The target was the bacterial septation protein SpoVG.

Target sequence: MKVTDVVIRMSKGSSKIKAFAVVTFDNDFTVNAFKVVEGPNGLFVGSPSQRGADGKFYNTIKIKRDSDINSEITEKVLAKYDETAGEPGPDSAAQGPEEDAPPEFEEPA

Starting nanobody (VHH), numbered sequentially along the chain: QLQLVESGGGLVQAGGSMRLSCAASRNAILWYVGWHRQAPGKQRELVAKILFRLTDYADSVKGRFTISRDNTKNTVYLQMNSLKVEDTAVYYCAARRVGKRWDYWGQGTQVTVSS

The predicted pose of the binder on its target:
């Protein structure tokens, strides 16, 4: 199983949730609502969650922490976030073509 | 504060190999860690960076240099093979948070490649 696409949507409201990530696997299916979250040791990727009847949030996808897919999700989401929302020139000498366009909202079909 | 200490530099003949090490004072697995170099009279350039298992290289070193990490030692390595005189520079280990500039720097280690 491989991550084949990542789309970053910047968060509007939460200081801890910096962005949401839409992640496509094997070009076959897409999981919405991965999160880029500010933690004490840096940004990390949170799994999609839903509010239960008790008011607490529960992950809708359980991903084994030490799995290769968890590492791949983490690194590809954080790398895409870095490209989308990072400060200009973080790598100083590596200026590629201008690829940034204004974010497009994806509306339901 | 995150502190970075480089080691492994020195003098090497062209065509030779050398491994640089960068020891971090604490866990940096959620950070970019990278090697930059500055040759005399030139601007500092990124050579290689790593985030988890994701690696990226400057075109000038691709296929010759390998960045790797040992998380049990909080250490990042740069294996440099098929060294050229043009690789002569001070090599700096650096770290940055995702989305931020390279804010944490080691002191640098000299690599000199003689013909």
């Amino acid at each position: 199983m491989k991550v084949t696409d990542v789309v970053i949507r910047m968060s509007k409201g939460s200081s801890k949730i910096k962005a949401f990530a839409v992640v496509t696997f094997d070009n076959d299916f897409t999981v919405n609502a991965f999160k880029v979250v500010e933690g004490p040791n840096g940004l990390f990727v949170g799994s999609p969650s839903q509010r239960g009847a008790d008011g607490k949030f529960y992950n809708t996808i359980k991903i084994k922490r030490d799995s290769d897919i968890n590492s791949e999700i983490t690194e590809k989401v954080l790398a895409k976030y870095d490209e989308t929302a990072g400060e200009p020139g973080p790598d100083s000498a590596a200026q590629g073509p201008e690829e940034d366009a204004p974010p497009e909202f994806e509306e339901p079909a | 504060q995150l502190q970075l200490v480089e080691s492994g530099g020195g003098l090497v003949q062209a065509g030779g190999s050398m491994r640089l090490s960068c020891a971090a004072s604490r866990n940096a697995i959620l950070w970019y860690v990278g090697w930059h170099r500055q040759a005399p009279g030139k601007q500092r350039e990124l050579v290689a960076k790593i985030l988890f298992r994701l690696t990226d290289y400057a075109d000038s070193v691709k296929g010759r240099f390998t960045i790797s990490r040992d998380n049990t030692k909080n250490t990042v390595y740069l294996q440099m093979n098929s060294l050229k005189v043009e690789d002569t520079a001070v090599y700096y280990c650096a770290a940055r948070r995702v989305g931020k500039r390279w804010d944490y720097w080691g002191q640098g280690t000299q690599v000199t490649v003689s013909s």

All structures and outcomes were computed predictions, with nothing measured in a laboratory.

## Step 1: L51I

In simulations of the complex, the L51I variant bound far less favorably than the starting nanobody, which remained the working design. L51, in the binder's CDR2, had rested against L78 on a target helix, whereas the variant could not be placed reliably. Isoleucine is similarly hydrophobic but branches closer to the backbone, which suggested that shape mattered here.

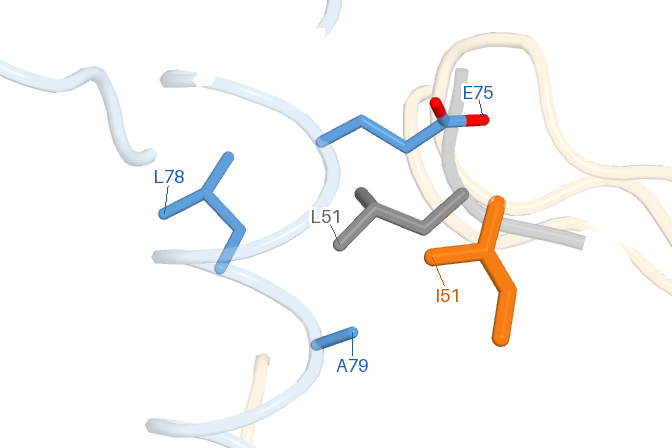
L51I near target E75, L78 and A79, with the old side chain gray, the new one orange and target residues blue. These views use one predicted model apiece and draw its polar contacts as dashes; the text goes by what most predictions agree on, which may be fewer bonds.

## Step 2: L51R

Predicted engagement of the target waned sharply with L51R, and the mutation was dropped. No dependable arrangement of the complex emerged. A long, charged side chain was probably a poor replacement for leucine against the nonpolar target residue L78.

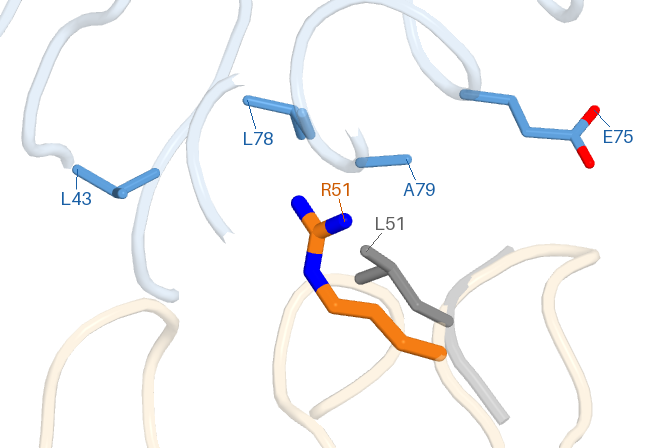
L51R with target L43, E75, L78 and A79.

## Step 3: L54I

The L54I variant was expected to bind more weakly than the working design and was set aside. L54, also in CDR2, had lain against target E75 and hydrogen-bonded to it through its own backbone. The variant's placement was uncertain, but branching next to the main chain may have disturbed this close approach.

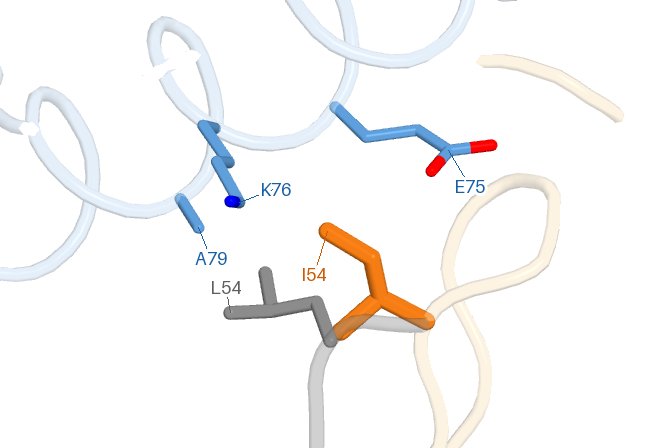
L54I with target E75, K76 and A79.

## Step 4: G99Y

G99Y was judged a probable large loss for binding, so glycine stayed. The backbone of G99, in CDR3, had formed hydrogen bonds with target D82 and the backbone of target E87. The variant had no trustworthy pose, plausibly because a bulky ring could not fit where the chains came so close.

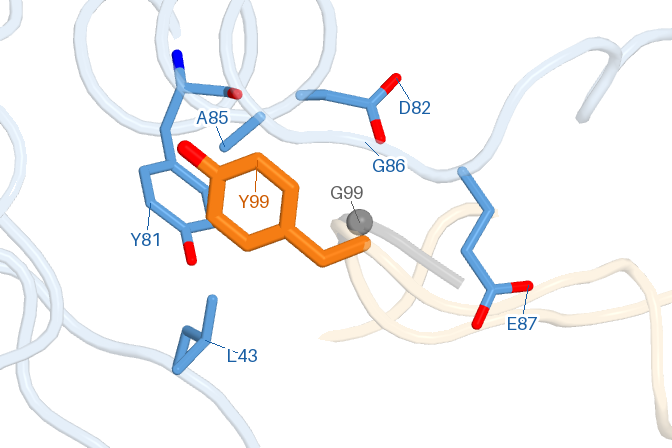
G99Y laid onto the earlier design's pose, with target L43, Y81, D82, A85, G86 and E87.

## Step 5: L54R

Modelled with the target, the L54R variant bound much less favorably and was discarded. Arginine might in principle have paired with target E75, but no reliable complex replaced the one in which leucine supplied packing and a backbone hydrogen bond. Opposite charge alone apparently could not substitute for fit.

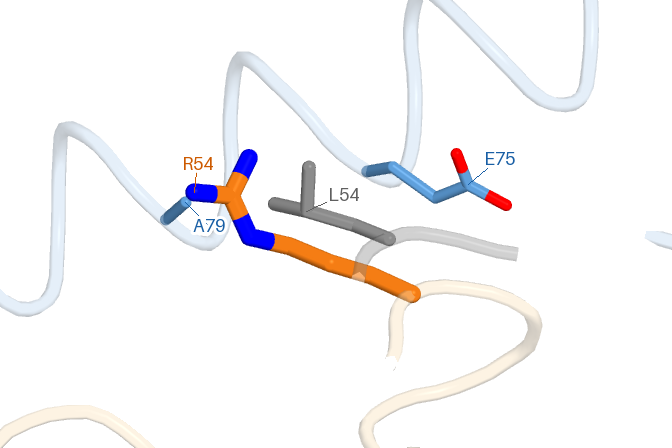
L54R beside target E75 and A79.

## Step 6: L51D

Computed engagement fell steeply with L51D, leaving the working design unchanged. The leucine that had met target L78 was gone, and the binder's position was unresolved. Aspartate offers little nonpolar surface and is costly to bury. Together with the isoleucine and arginine results, this pointed to a need for both leucine's shape and its hydrophobicity.

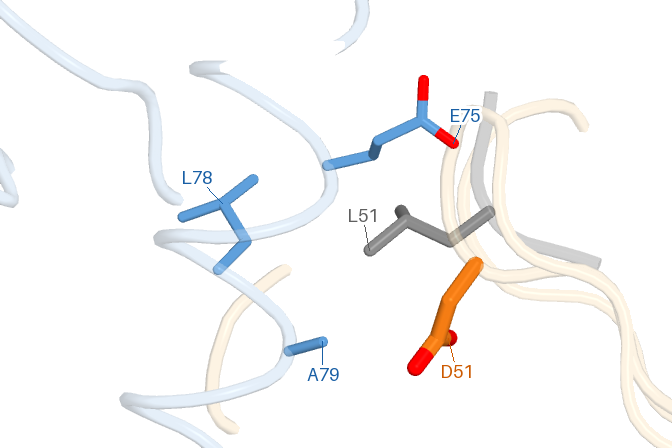
L51D laid onto the earlier design's pose, with target E75, L78 and A79.

## Step 7: L30V

Weaker binding was predicted for L30V, and it was not kept. L30, in CDR1, had leaned on F44 in a target strand. The variant gave no clear binding geometry; the shorter valine may have lost that contact while offering nothing in exchange.

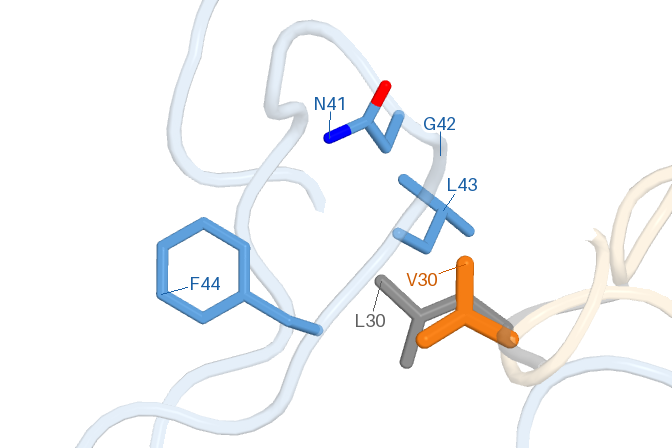
L30V laid onto the earlier design's pose, with target N41, G42, L43 and F44.

## Step 8: R26L and F52L

The variant combining R26L and F52L was rated a probable better binder and became the working design. Position 26, in CDR1, made no lasting target contact with either residue. In CDR2, F52 had only grazed target E75, whereas L52 settled against T74 and E75, and the binder's R53 gained a backbone hydrogen bond to E75. These contacts suggested a closer fit to the helix, although this step alone could not separate the two mutations.

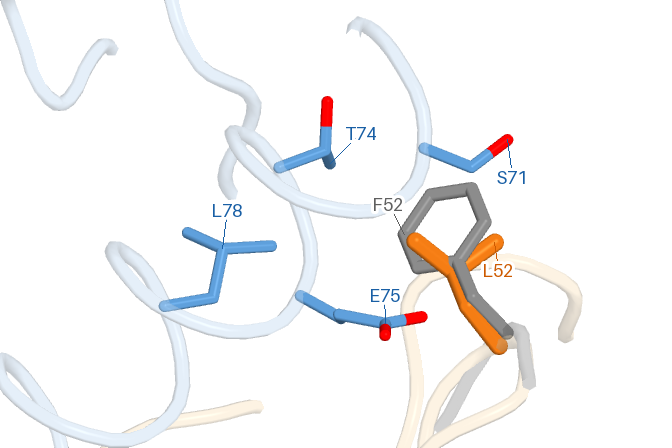
F52L with target S71, T74, E75 and L78.

## Step 9: L54W

In simulations, the L54W variant bound far less favorably than the new working design and was rejected. L54 had still rested on target E75, but with tryptophan the complex could not be modelled with confidence. Branched, charged and aromatic replacements had now all fared worse, implying a site suited to leucine's particular outline.

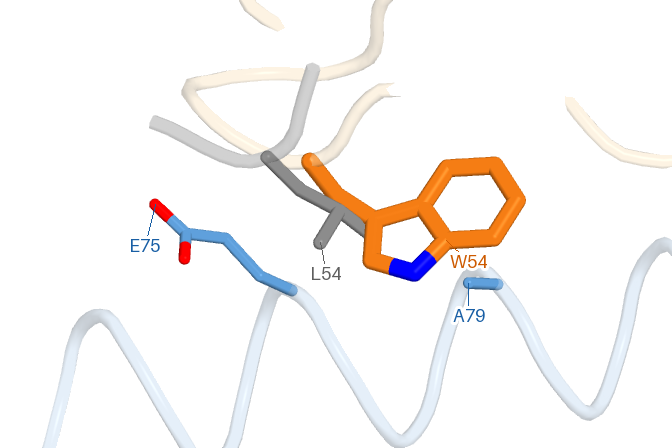
L54W beside target E75 and A79.

## Step 10: Y32N

Predicted engagement dropped greatly with Y32N, so tyrosine was retained. This CDR1 residue had lain against target D82, and no reliable contacts could be assigned to its replacement. The small amide probably could not reproduce the broad packing surface of the ring.

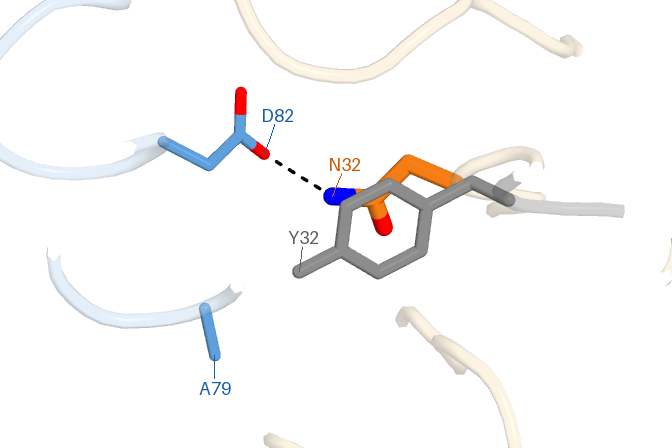
Y32N beside target A79 and D82.

## Step 11: L30N

The L30N variant was expected to bind more strongly and was carried forward as the working design. Where leucine had touched target F44, asparagine hydrogen-bonded to the backbone of target L43 and nestled against L78. Elsewhere, the binder's framework residues Q43 and L46 came against target A93 and D91, respectively, and its K49 formed a salt bridge with D91. The contacts with D91 had also been present in the starting design.

Unlike valine, asparagine has a side chain able to pair with an exposed backbone group, which may explain why the two replacements went opposite ways.

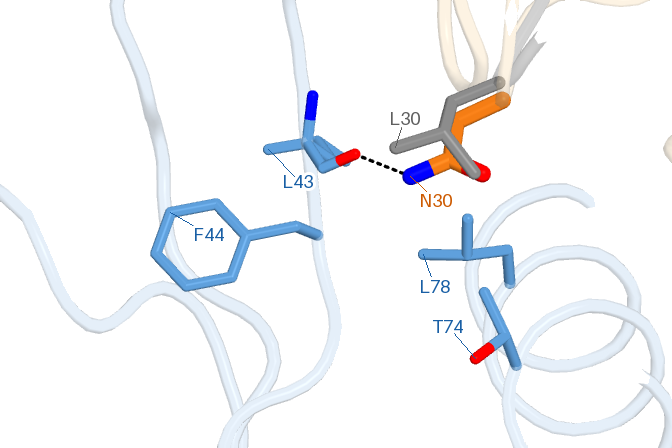
L30N, with the old binder laid onto the new pose, near target L43, F44, T74 and L78.

## Step 12: L26R

L26R was assessed as probably neutral for binding, and the working design kept L26. Neither leucine nor the restored arginine held a persistent contact with the target. Because this reversal tested position 26 alone, it suggested that F52L had supplied most of the gain in step 8.

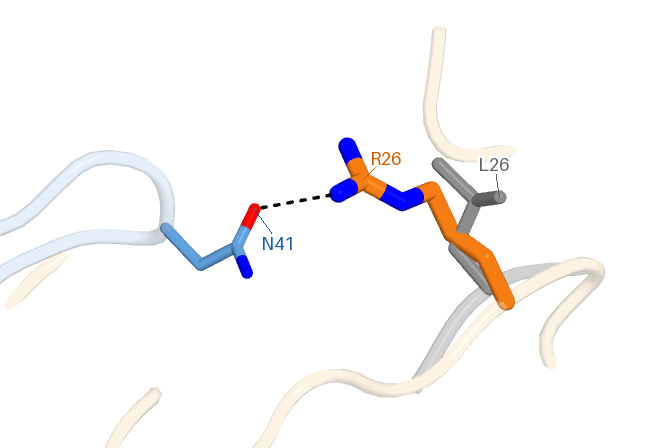
L26R, with the old binder laid onto the new pose, near target N41.

## Step 13: L52V

In the modelled complex, the L52V variant bound more favorably, and it became the working design. Valine kept leucine's contacts with target T74 and E75 and also reached S71. Among its binder neighbors, R53 gained packing against S71 and L54 recovered its backbone hydrogen bond to E75, while L51 lost contact with E75. The trend from phenylalanine through leucine to valine suggested that a compact side chain let CDR2 sit more snugly along the helix.

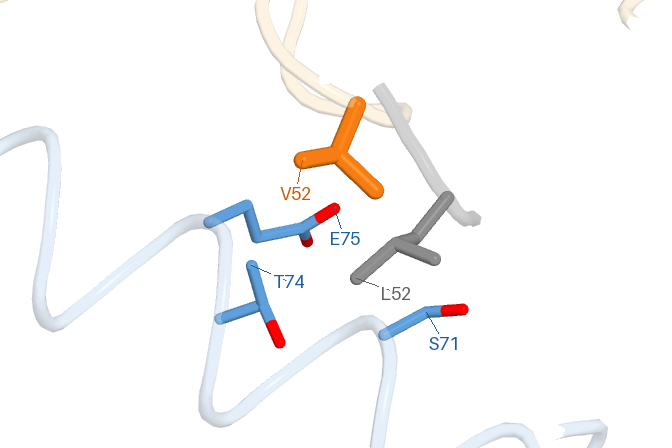
L52V with target S71, T74 and E75.

## Step 14: V98K and G99K

With V98K and G99K together, computed engagement weakened drastically, and neither was kept. V98 had fitted against target L43, L78 and D82, while G99 had made its backbone hydrogen bonds to D82 and E87. The double variant had no well-defined pose. The lysines may have crowded this partly nonpolar site despite the nearby acidic residues, but their separate effects were unknown.

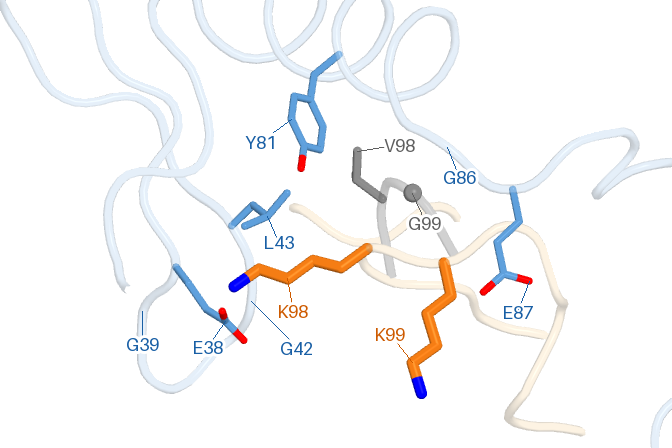
V98K and G99K laid onto the earlier design's pose, with target E38, G39, G42, L43, Y81, G86 and E87.

## Step 15: R96H

Much weaker binding was expected of R96H, and the working design stood. R96, in CDR3, had formed salt bridges with target D82 and D91 and lain against P90; histidine merely brushed D82. The binder shifted, bringing its V98 against target Y81, but its L46 and K49 lost their contacts with D91, and G99 lost its backbone hydrogen bond to E87. Shorter and mostly uncharged, histidine probably could not link the acidic residues of the target's helix and loop.

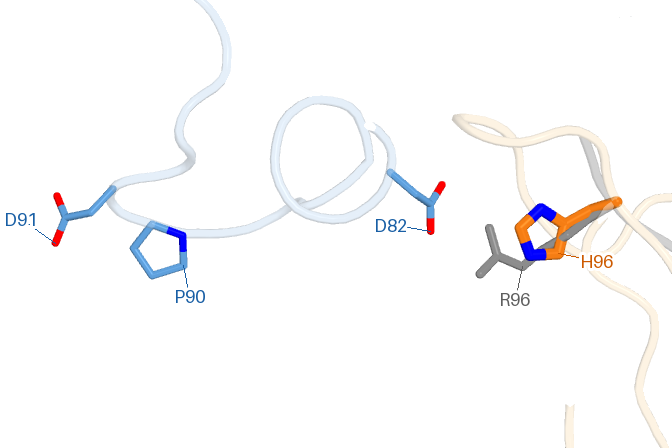
R96H with target D82, P90 and D91.

## Step 16: Y32R

Y32R was judged likely to bind far worse and was not adopted. Arginine replaced tyrosine's packing against target D82 with a salt bridge, and the pose moved. Although the binder's V98 gained contact with target Y81, its L54 lost the backbone hydrogen bond to E75, and R96 lost both its packing against P90 and its salt bridge with D91. The new ion pair apparently cost more than it supplied. As with Y32N, the result suggested that the ring helped seat the binder.

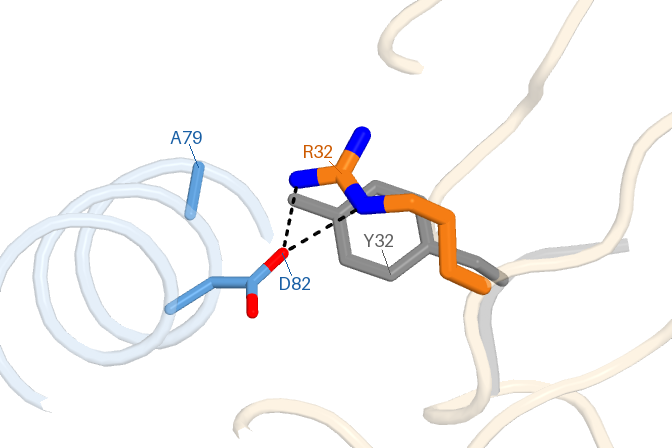
Y32R beside target A79 and D82.

## The final design and the target's preferences

The best design was that of step 13, which differed from the start by R26L, L30N and F52V. It was predicted to bind far better than the starting nanobody, with moderate confidence in the modelled interface.

Final sequence: QLQLVESGGGLVQAGGSMRLSCAASLNAINWYVGWHRQAPGKQRELVAKILVRLTDYADSVKGRFTISRDNTKNTVYLQMNSLKVEDTAVYYCAARRVGKRWDYWGQGTQVTVSS

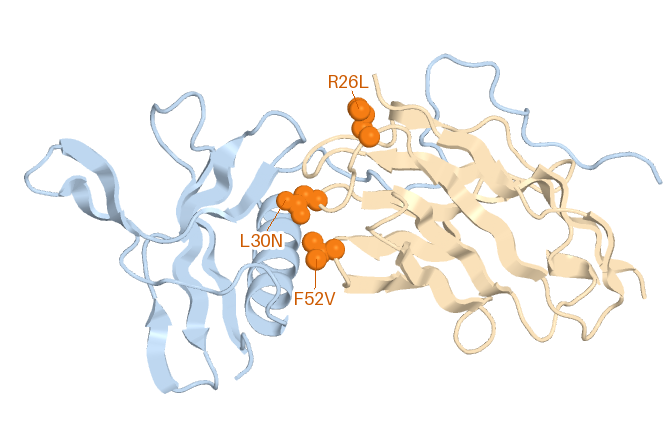
The whole final complex, with the target pale blue, the binder pale orange and side chains that differ from the start as orange spheres.

Along the target's helical surface, the predictions favored closely fitted aliphatic side chains in CDR2: leucine at 51 against L78 and A79, compact valine at 52 against S71, T74 and E75, and leucine at 54 against E75. In CDR1, they favored asparagine at 30, bonded to the backbone of target L43, and tyrosine at 32 against D82. Leucine and arginine served about equally at 26.

In CDR3, the predictions favored arginine at 96 to span target D82 and D91, and glycine at 99 for a close backbone approach. V98 supplied nonpolar packing but was never varied alone. The binder's W31, Q43, L46, K49, R53, R101 and W102 also made contacts, though alternatives went untested.

The changes to avoid, by these predictions, were altered branching or added charge at 51 and 54, a large ring at 54 or 99, valine at 30, paired lysines at 98 and 99, and loss of Y32 or R96. Although the site was rich in acidic residues, every variant that added positive charge at an interface position was predicted to bind much worse. The models favored matching shape and backbone hydrogen bonds, with the salt bridges of R96 left intact.